User: How does a nanobody grip a site where acidic side chains lie beside exposed hydrophobic strands and a proline-containing loop? The target is a bacterial HicB family antitoxin.

Target sequence: MTDIFEKYTYRVTWSEEDEAFVGLCSEFPSLSWLAETSEQTLKGIHYVVKDCVEAMLKNGEEIPIPIIYPITCLIFSARK

Starting nanobody: EVQLVESGGGLVKPGGSLRLSCAASGFAVGDYTMAWFRQAPGKEREFVSKITISGTTYYADSVKGRFTISRDNAKNSLYLQMNSLRAEDTAVYYCARRDITYDGVTWIWGQGTLVTVSS

Predicted complex (target, then binder):
């Protein structure tokens, strides 16, 4: 079974104020992770969310259902 | 629980020095951008200094060369060394943690410590 946290929506963006990459997760909007590279940042937020999900399941708490986004608007953008 | 507790404020004559401390609990200071802000009577809270995750420091022009921010990750503390103090440095000084969430940026504040610079 694929772990459900792998199906969540993650975002890594650069923060000028922190001079670091910021990892975010749509399904866990209060969580973040900052690191010096985008790869480290993605791994970090993934791990933090994984740890949170495992704790919630041990406590019998419900975990978020993954949000499904249609991927249409970025393909038409000229910014890539 | 996240807490920031400032100390080291007081009364000092112009040209004097003070060292402010901020003891943090509930998080590691090295994992966040940490900052000092100040608020003089009747004025808005203003940026003084910050130290980023990588350890890079920044200062407001009004304090550059006189103030030094530092942190000690082992003691989980943030510091502000203030030299060559002037009357216009009189303010309540706040330790702050920069917090980023999906919805934006917030600051988590300490209670503040009063610095009075007067003859």
């Amino acid at each position: 079974m694929t772990d459900i946290f792998e199906k969540y929506t993650y975002r890594v963006t650069w923060s000028e104020e922190d001079e670091a990459f910021v990892g975010l997760c749509s399904e866990f909007p209060s969580l973040s992770w900052l690191a010096e590279t985008s790869e480290q940042t993605l791994k970090g937020i993934h791990y933090v969310v994984k740890d949170c999900v495992e704790a919630m399941l041990k406590n019998g708490e419900e975990i978020p259902i993954p949000i499904i986004y249609p991927i249409t608007c970025l393909i038409f953008s000229a910014r890539k | 629980e996240v807490q920031l507790v400032e100390s080291g404020g007081g009364l000092v004559k112009p040209g004097g020095s003070l060292r402010l401390s901020c003891a943090a609990s509930g998080f590691a200071v090295g994992d966040y951008t940490m900052a000092w802000f100040r608020q003089a009577p009747g004025k808005e809270r203003e940026f003084v200094s910050k130290i980023t995750i990588s350890g890079t420091t920044y200062y407001a022009d009004s304090v550059k060369g006189r103030f030094t921010i530092s942190r000690d990750n082992a003691k989980n503390s943030l510091y502000l060394q203030m030299n060559s103090l002037r009357a216009e440095d009189t303010a309540v000084y706040y330790c702050a943690r920069r917090d980023i969430t999906y919805d934006g940026v917030t600051w988590i504040w300490g209670q503040g410590t009063l610095v009075t610079v007067s003859s």

Advisor: It must make up for the water it strips from charged groups while fitting the nonpolar surface nearby. All structures and binding effects here are computed, not measured, and may be mistaken. Numbering runs sequentially along each chain, without an antibody scheme.

User: Binder Thr52, in CDR2, rests against target Asp18. If we mutate Thr52 to Val, should we expect improvement?

Advisor: Yes, improvement is expected, and this becomes the baseline. Valine keeps that contact, and binder Ile100 gains one with target Leu34. Replacing a hydroxyl that makes no hydrogen bond to the target may make burial cheaper.

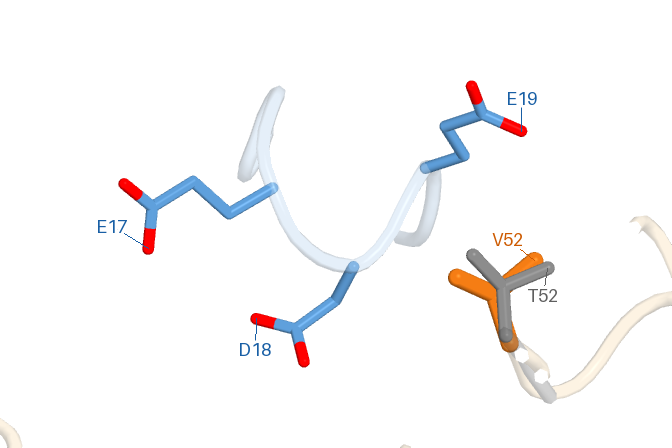
Thr52 to Val near target Glu17, Asp18 and Glu19, with the old side chain gray, the new orange and target residues blue. Here and below, any dashes link polar atoms that lie close in one sampled model; the text follows the consensus of the predictions, so the two can differ.

User: In CDR3, binder Thr101 touches target Ser30. Does the nanobody bind better with Thr101 to Trp?

Advisor: No, it is predicted to bind about the same, so threonine stays. Tryptophan adds target Pro29 and binder Tyr102 reaches target Arg11, but binder Arg98 loses packing against target Asp18. These changes may cancel.

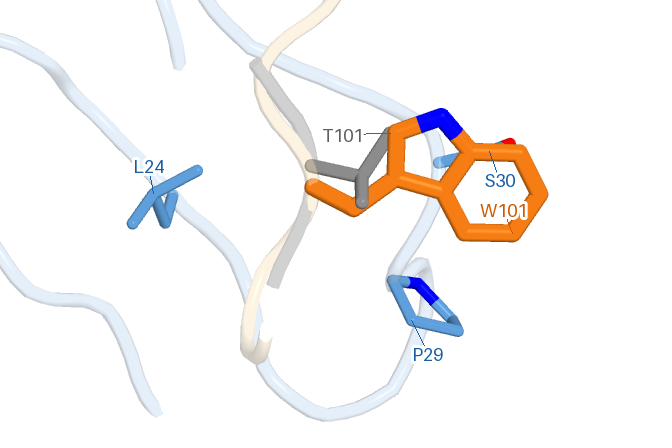
Thr101 to Trp near target Leu24, Pro29 and Ser30.

User: Binder Thr33 in CDR1 hydrogen-bonds to target Asp18, and Arg98 in CDR3 forms salt bridges with target Glu17 and Asp18. Does combining Thr33 to Asp with Arg98 to Thr strengthen the hold?

Advisor: No, predicted binding gets far weaker, and both are dropped. The candidate cannot be placed reliably on the target. Adding an acid while removing a positive charge probably repels this acidic loop, though neither mutation is isolated.

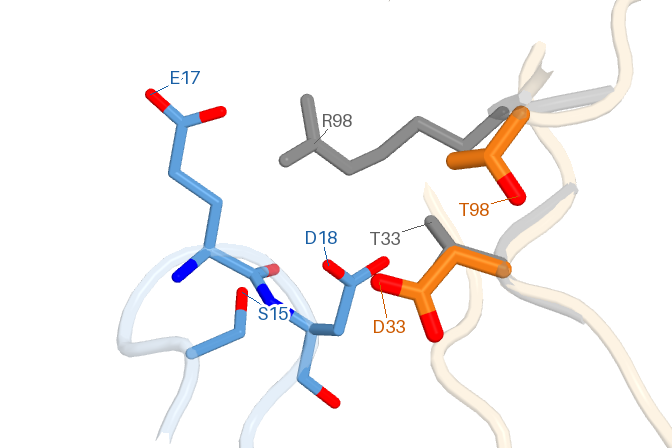
Thr33 to Asp and Arg98 to Thr, overlaid on the baseline pose near target Ser15, Glu17 and Asp18.

User: Back at the contact with target Ser30, is binding better after Thr101 to Ile, or not?

Advisor: It's predicted to be worse, so threonine remains. Isoleucine still touches Ser30, and binder Tyr102 gains a backbone hydrogen bond to target Arg11. The contacts don't explain the decline.

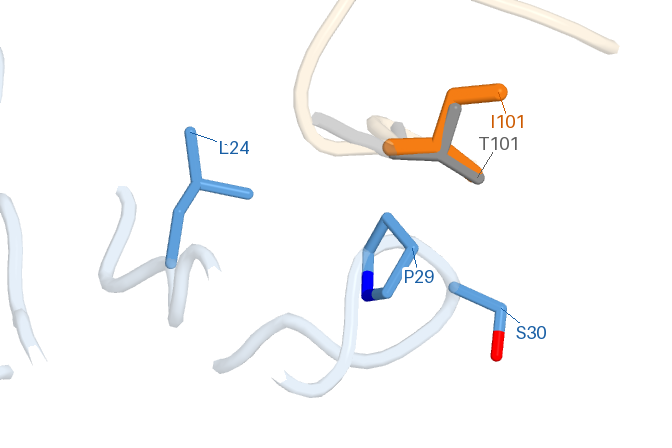
Thr101 to Ile beside target Leu24, Pro29 and Ser30.

User: Binder Tyr58 in CDR2 lies against target Glu19 and hydrogen-bonds to it. Should I worry that Tyr58 to Phe might wreck binding?

Advisor: No, it seems to leave predicted binding alone. The ring contact survives without the hydrogen bond, suggesting the hydroxyl adds little. The baseline keeps tyrosine.

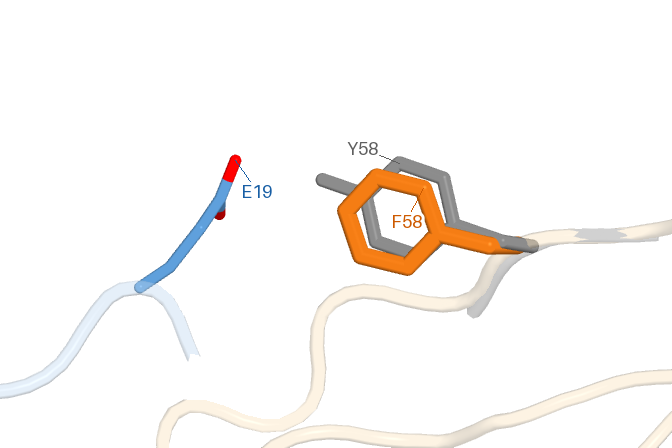
Tyr58 to Phe beside target Glu19.

User: Binder Tyr102 in CDR3 covers target Leu24, Cys25, Ser26 and Pro29, with a hydrogen bond to Ser26 and a backbone one to Pro29. Should we expect improvement from Tyr102 to Leu?

Advisor: Yes, improvement is expected, and leucine is carried forward. It keeps Leu24, Pro29 and the backbone bond, while binder Asp103 now touches Pro29 and pairs with its backbone too. A smaller hydrophobic side chain may let the loops settle together.

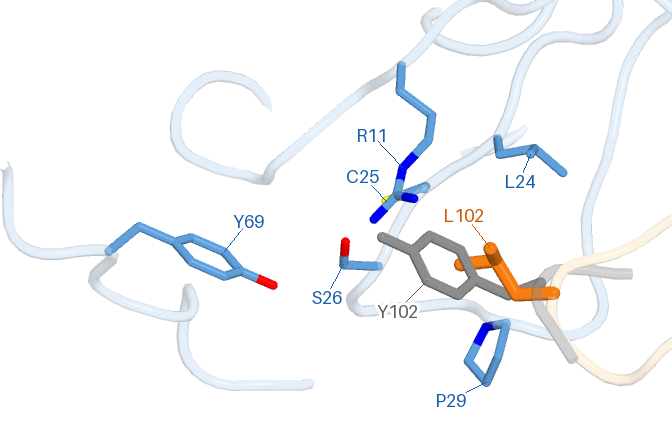
Tyr102 to Leu among target Arg11, Leu24, Cys25, Ser26 and Pro29.

User: Binder Ile100 in CDR3 meets target Val22 and Leu34 and makes a backbone hydrogen bond to Ser32. Is binding better with Ile100 to Tyr?

Advisor: No, it is predicted to be far worse, so isoleucine stays. Tyrosine hydrogen-bonds to target Asp18, but the Ser32 bond disappears, as do binder Asp103's contacts with target Pro29. The bulky ring probably displaces the CDR3 backbone.

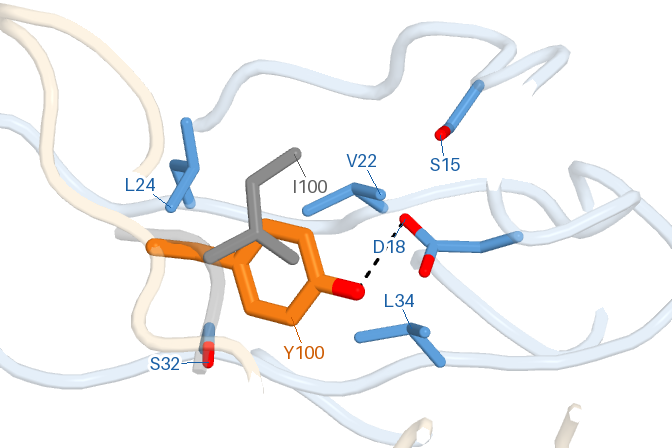
Ile100 to Tyr among target Asp18, Val22, Ser32 and Leu34.

User: Binder Ser54 in CDR2 only grazes target Glu36, while binder Arg98 lies against target Glu17 and salt-bridges Asp18. Does Ser54 to Lys plus Arg98 to His strengthen the hold?

Advisor: Yes, it strengthens predicted binding, and both join the baseline. Lysine touches Glu36 and salt-bridges target Glu19. Histidine touches Glu17 and Asp18, hydrogen-bonding to the latter. Binder Thr33, Val52 and Trp107 also gain packing against these acidic neighbors at target positions 17 to 19. The new charge pair and a closer fit may both help, but the credit can't be divided.

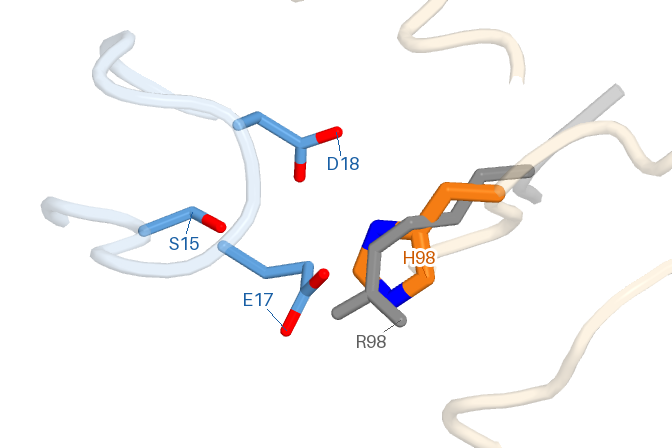
Arg98 to His near target Ser15, Glu17 and Asp18.

User: Binder Val52 now touches target Asp18 and Glu19, and binder Thr101 still meets target Ser30. Is the nanobody improved by Val52 to Leu with Thr101 to Ser?

Advisor: It appears not; predicted binding hardly changes, and neither is kept. Leucine preserves valine's contacts and serine hydrogen-bonds to the backbone of target Pro29. Binder Thr33 loses packing against Asp18, perhaps offsetting that gain.

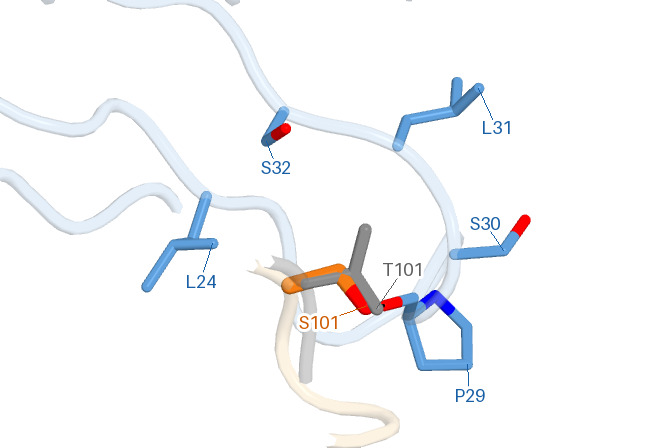
Thr101 to Ser near target Pro29, Ser30, Leu31 and Ser32.

User: Binder Leu102 sits against target Leu24 and Pro29. Is binding better after Leu102 to Thr, or not?

Advisor: It's worse in the prediction, so leucine stays. Threonine holds Pro29 and hydrogen-bonds to target Arg11 but loses Leu24, while binder Asp31 leaves target Trp33. The polar bond seems a poor trade for hydrophobic contact.

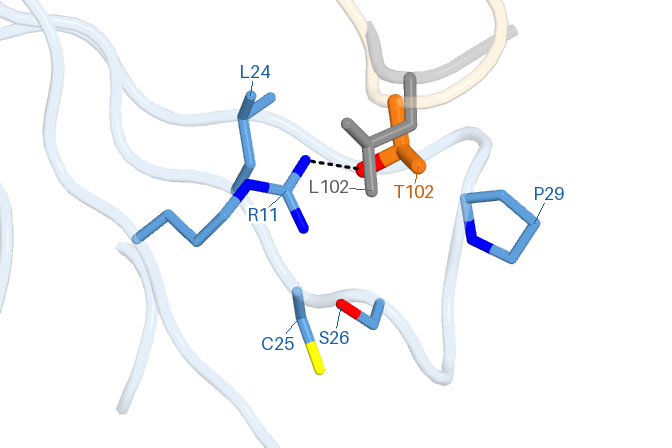
Leu102 to Thr near target Arg11, Leu24 and Pro29.

User: Binder His98 touches target Glu17 and hydrogen-bonds to Asp18. I'm worried His98 to Lys might wreck binding. Should I be?

Advisor: Yes, binding is predicted to worsen, and histidine is retained. Lysine salt-bridges both acids, but binder Lys50 loses its own bridge to Glu17, and binder Thr33 and Val52 lose some packing. The two lysines may compete for one partner.

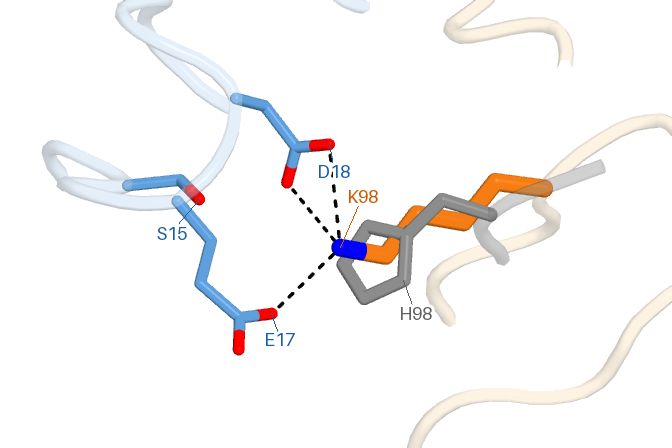
His98 to Lys near target Ser15, Glu17 and Asp18.

User: Binder Leu102 and Asp103 both pair with the backbone of target Pro29. If we introduce Leu102 to Tyr and Asp103 to Tyr, should we expect improvement?

Advisor: No, expect a decline; the baseline stands. Tyr102 regains target Ser26, while Tyr103 touches target Pro29 and Ser30 but lacks the backbone bond. Tyrosine already fares worse than leucine at 102, so Tyr103's share is unclear.

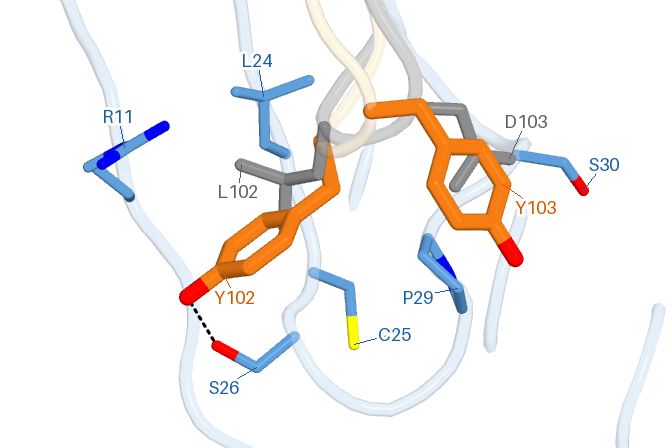
Leu102 to Tyr and Asp103 to Tyr near target Leu24, Ser26, Pro29 and Ser30.

User: Binder Tyr58 still offers target Glu19 its ring and hydroxyl. Does the nanobody bind better with Tyr58 to Asn?

Advisor: No, modelled binding is about the same, and tyrosine stays. Asparagine scarcely reaches Glu19, which suggests even the ring contact is dispensable.

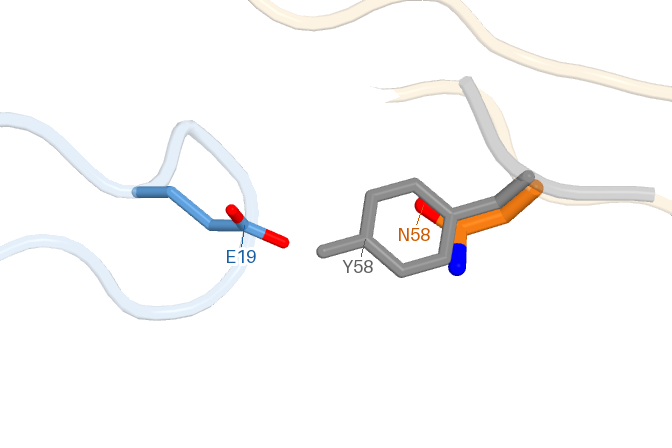
Tyr58 to Asn beside target Glu19.

User: Binder Lys50 in CDR2 salt-bridges target Glu17 and hydrogen-bonds to its backbone. Does Lys50 to Tyr strengthen the hold?

Advisor: No, computed binding gets much weaker, so lysine remains. No dependable bound arrangement emerges for this candidate. A bulky neutral ring probably cannot replace the charged anchor.

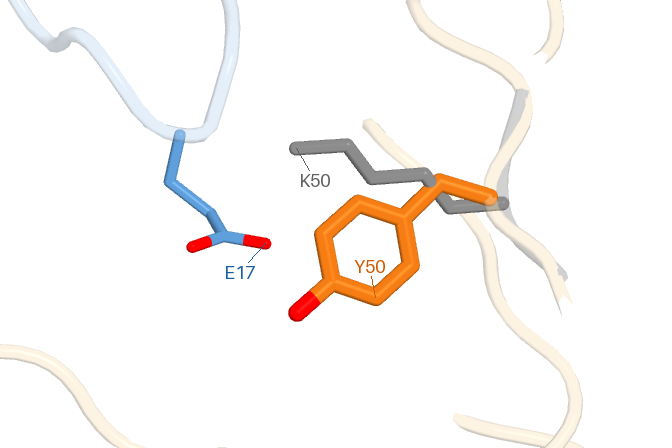
Lys50 to Tyr, overlaid on the baseline pose beside target Glu17.

User: Binder Asp31 in CDR1 leans on target Trp33. Is the nanobody improved by Asp31 to Tyr?

Advisor: It appears not; the prediction is essentially level, and aspartate stays. Tyrosine touches the same tryptophan, apparently gaining little from being aromatic.

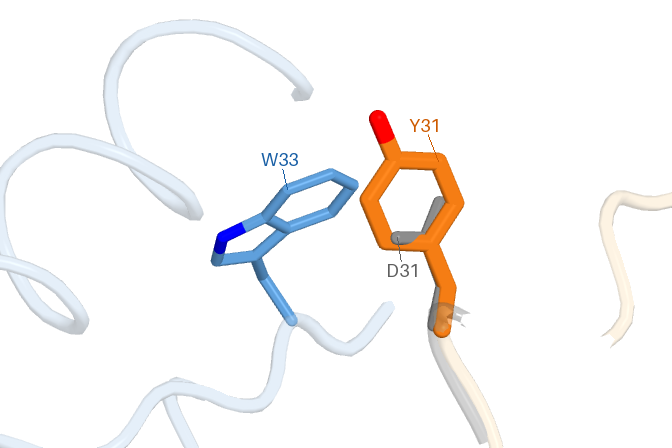
Asp31 to Tyr beside target Trp33.

User: In CDR2, binder Thr56 just brushes target Glu19, to which binder Tyr58 hydrogen-bonds. Is binding better after Thr56 to Lys and Tyr58 to His, or not?

Advisor: Not better; it is predicted to be about unchanged, so neither is adopted. Histidine keeps the hydrogen bond and Lys56 salt-bridges Glu19, but binder Lys54 loses its bridge. One charge pair seems simply to replace another.

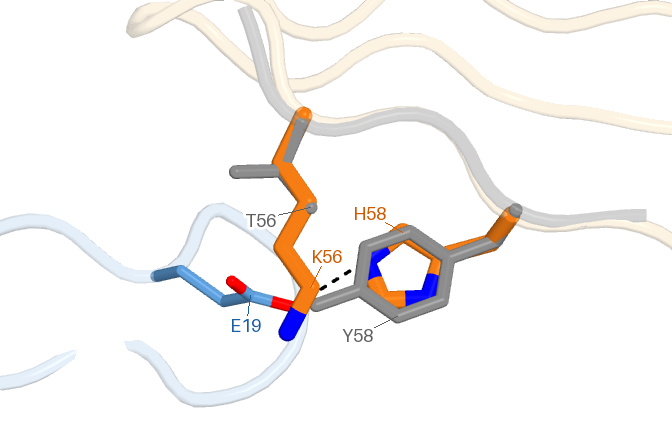
Thr56 to Lys and Tyr58 to His beside target Glu19.

User: Binder Val52 contacts target Asp18 and Glu19, and binder Leu102 contacts target Leu24 and Pro29. Should I worry about Val52 to Lys with Leu102 to Tyr?

Advisor: Yes, binding is predicted to worsen greatly, and both are dropped. Lys52 touches target Glu17 and Glu19 without a salt bridge, and binder Lys50 loses its bond to Glu17's backbone. Tyrosine spreads onto target Cys25 and Ser26. Crowding a charge beside Lys50 may compound the cost of losing leucine, though Lys52 is never tested alone.

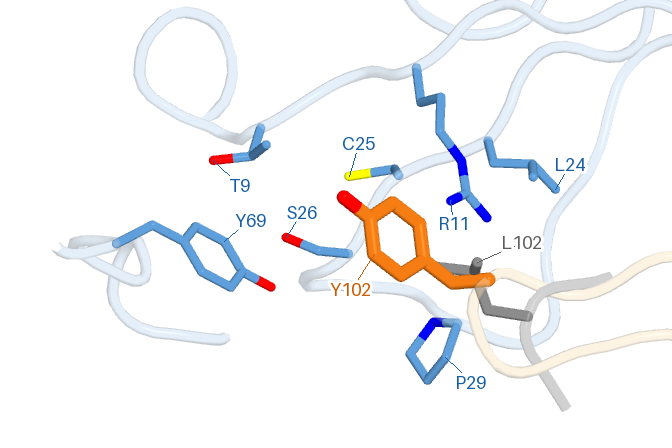
Leu102 to Tyr among target Arg11, Leu24, Cys25, Ser26 and Pro29.

User: Which candidate is best overall, and what does this target want?

Advisor: The best carries Thr52 to Val, Ser54 to Lys, Arg98 to His and Tyr102 to Leu. It is predicted to bind far better than the starting nanobody, with a confidently modelled interface.

Final sequence: EVQLVESGGGLVKPGGSLRLSCAASGFAVGDYTMAWFRQAPGKEREFVSKIVIKGTTYYADSVKGRFTISRDNAKNSLYLQMNSLRAEDTAVYYCARHDITLDGVTWIWGQGTLVTVSS

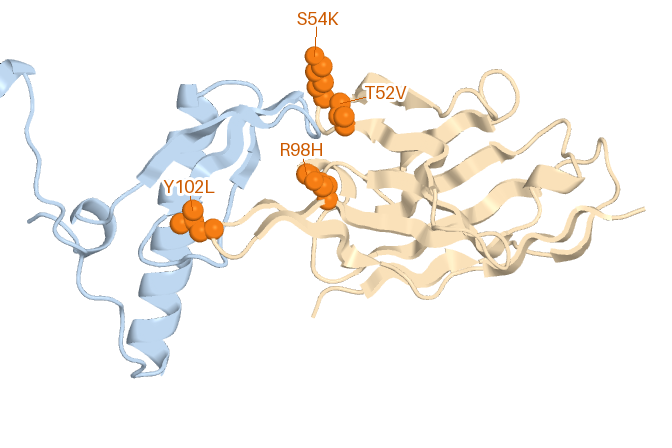
The final complex, with the target pale blue, the binder pale orange and the mutated side chains as orange spheres.

Against target Glu17, Asp18 and Glu19, the predictions favor well-placed partners on the binder: a positive Lys50, a hydrogen-bonding Thr33, an aliphatic residue at 52, and Lys54 together with His98. Further lysines bring no expected gain when they displace existing bonds, and making this face more acidic looks harmful.

Along the target's strands and Pro29 loop, the predictions favor medium-sized aliphatic side chains, binder Ile100 and Leu102, with backbone hydrogen bonds to target Ser32 and Pro29 intact, including the one from binder Asp103. They disfavor tyrosine at 100 or 102, threonine at 102 and isoleucine at 101. Binder positions 31 and 58 appear tolerant, but none of the replacements tried there improves predicted binding.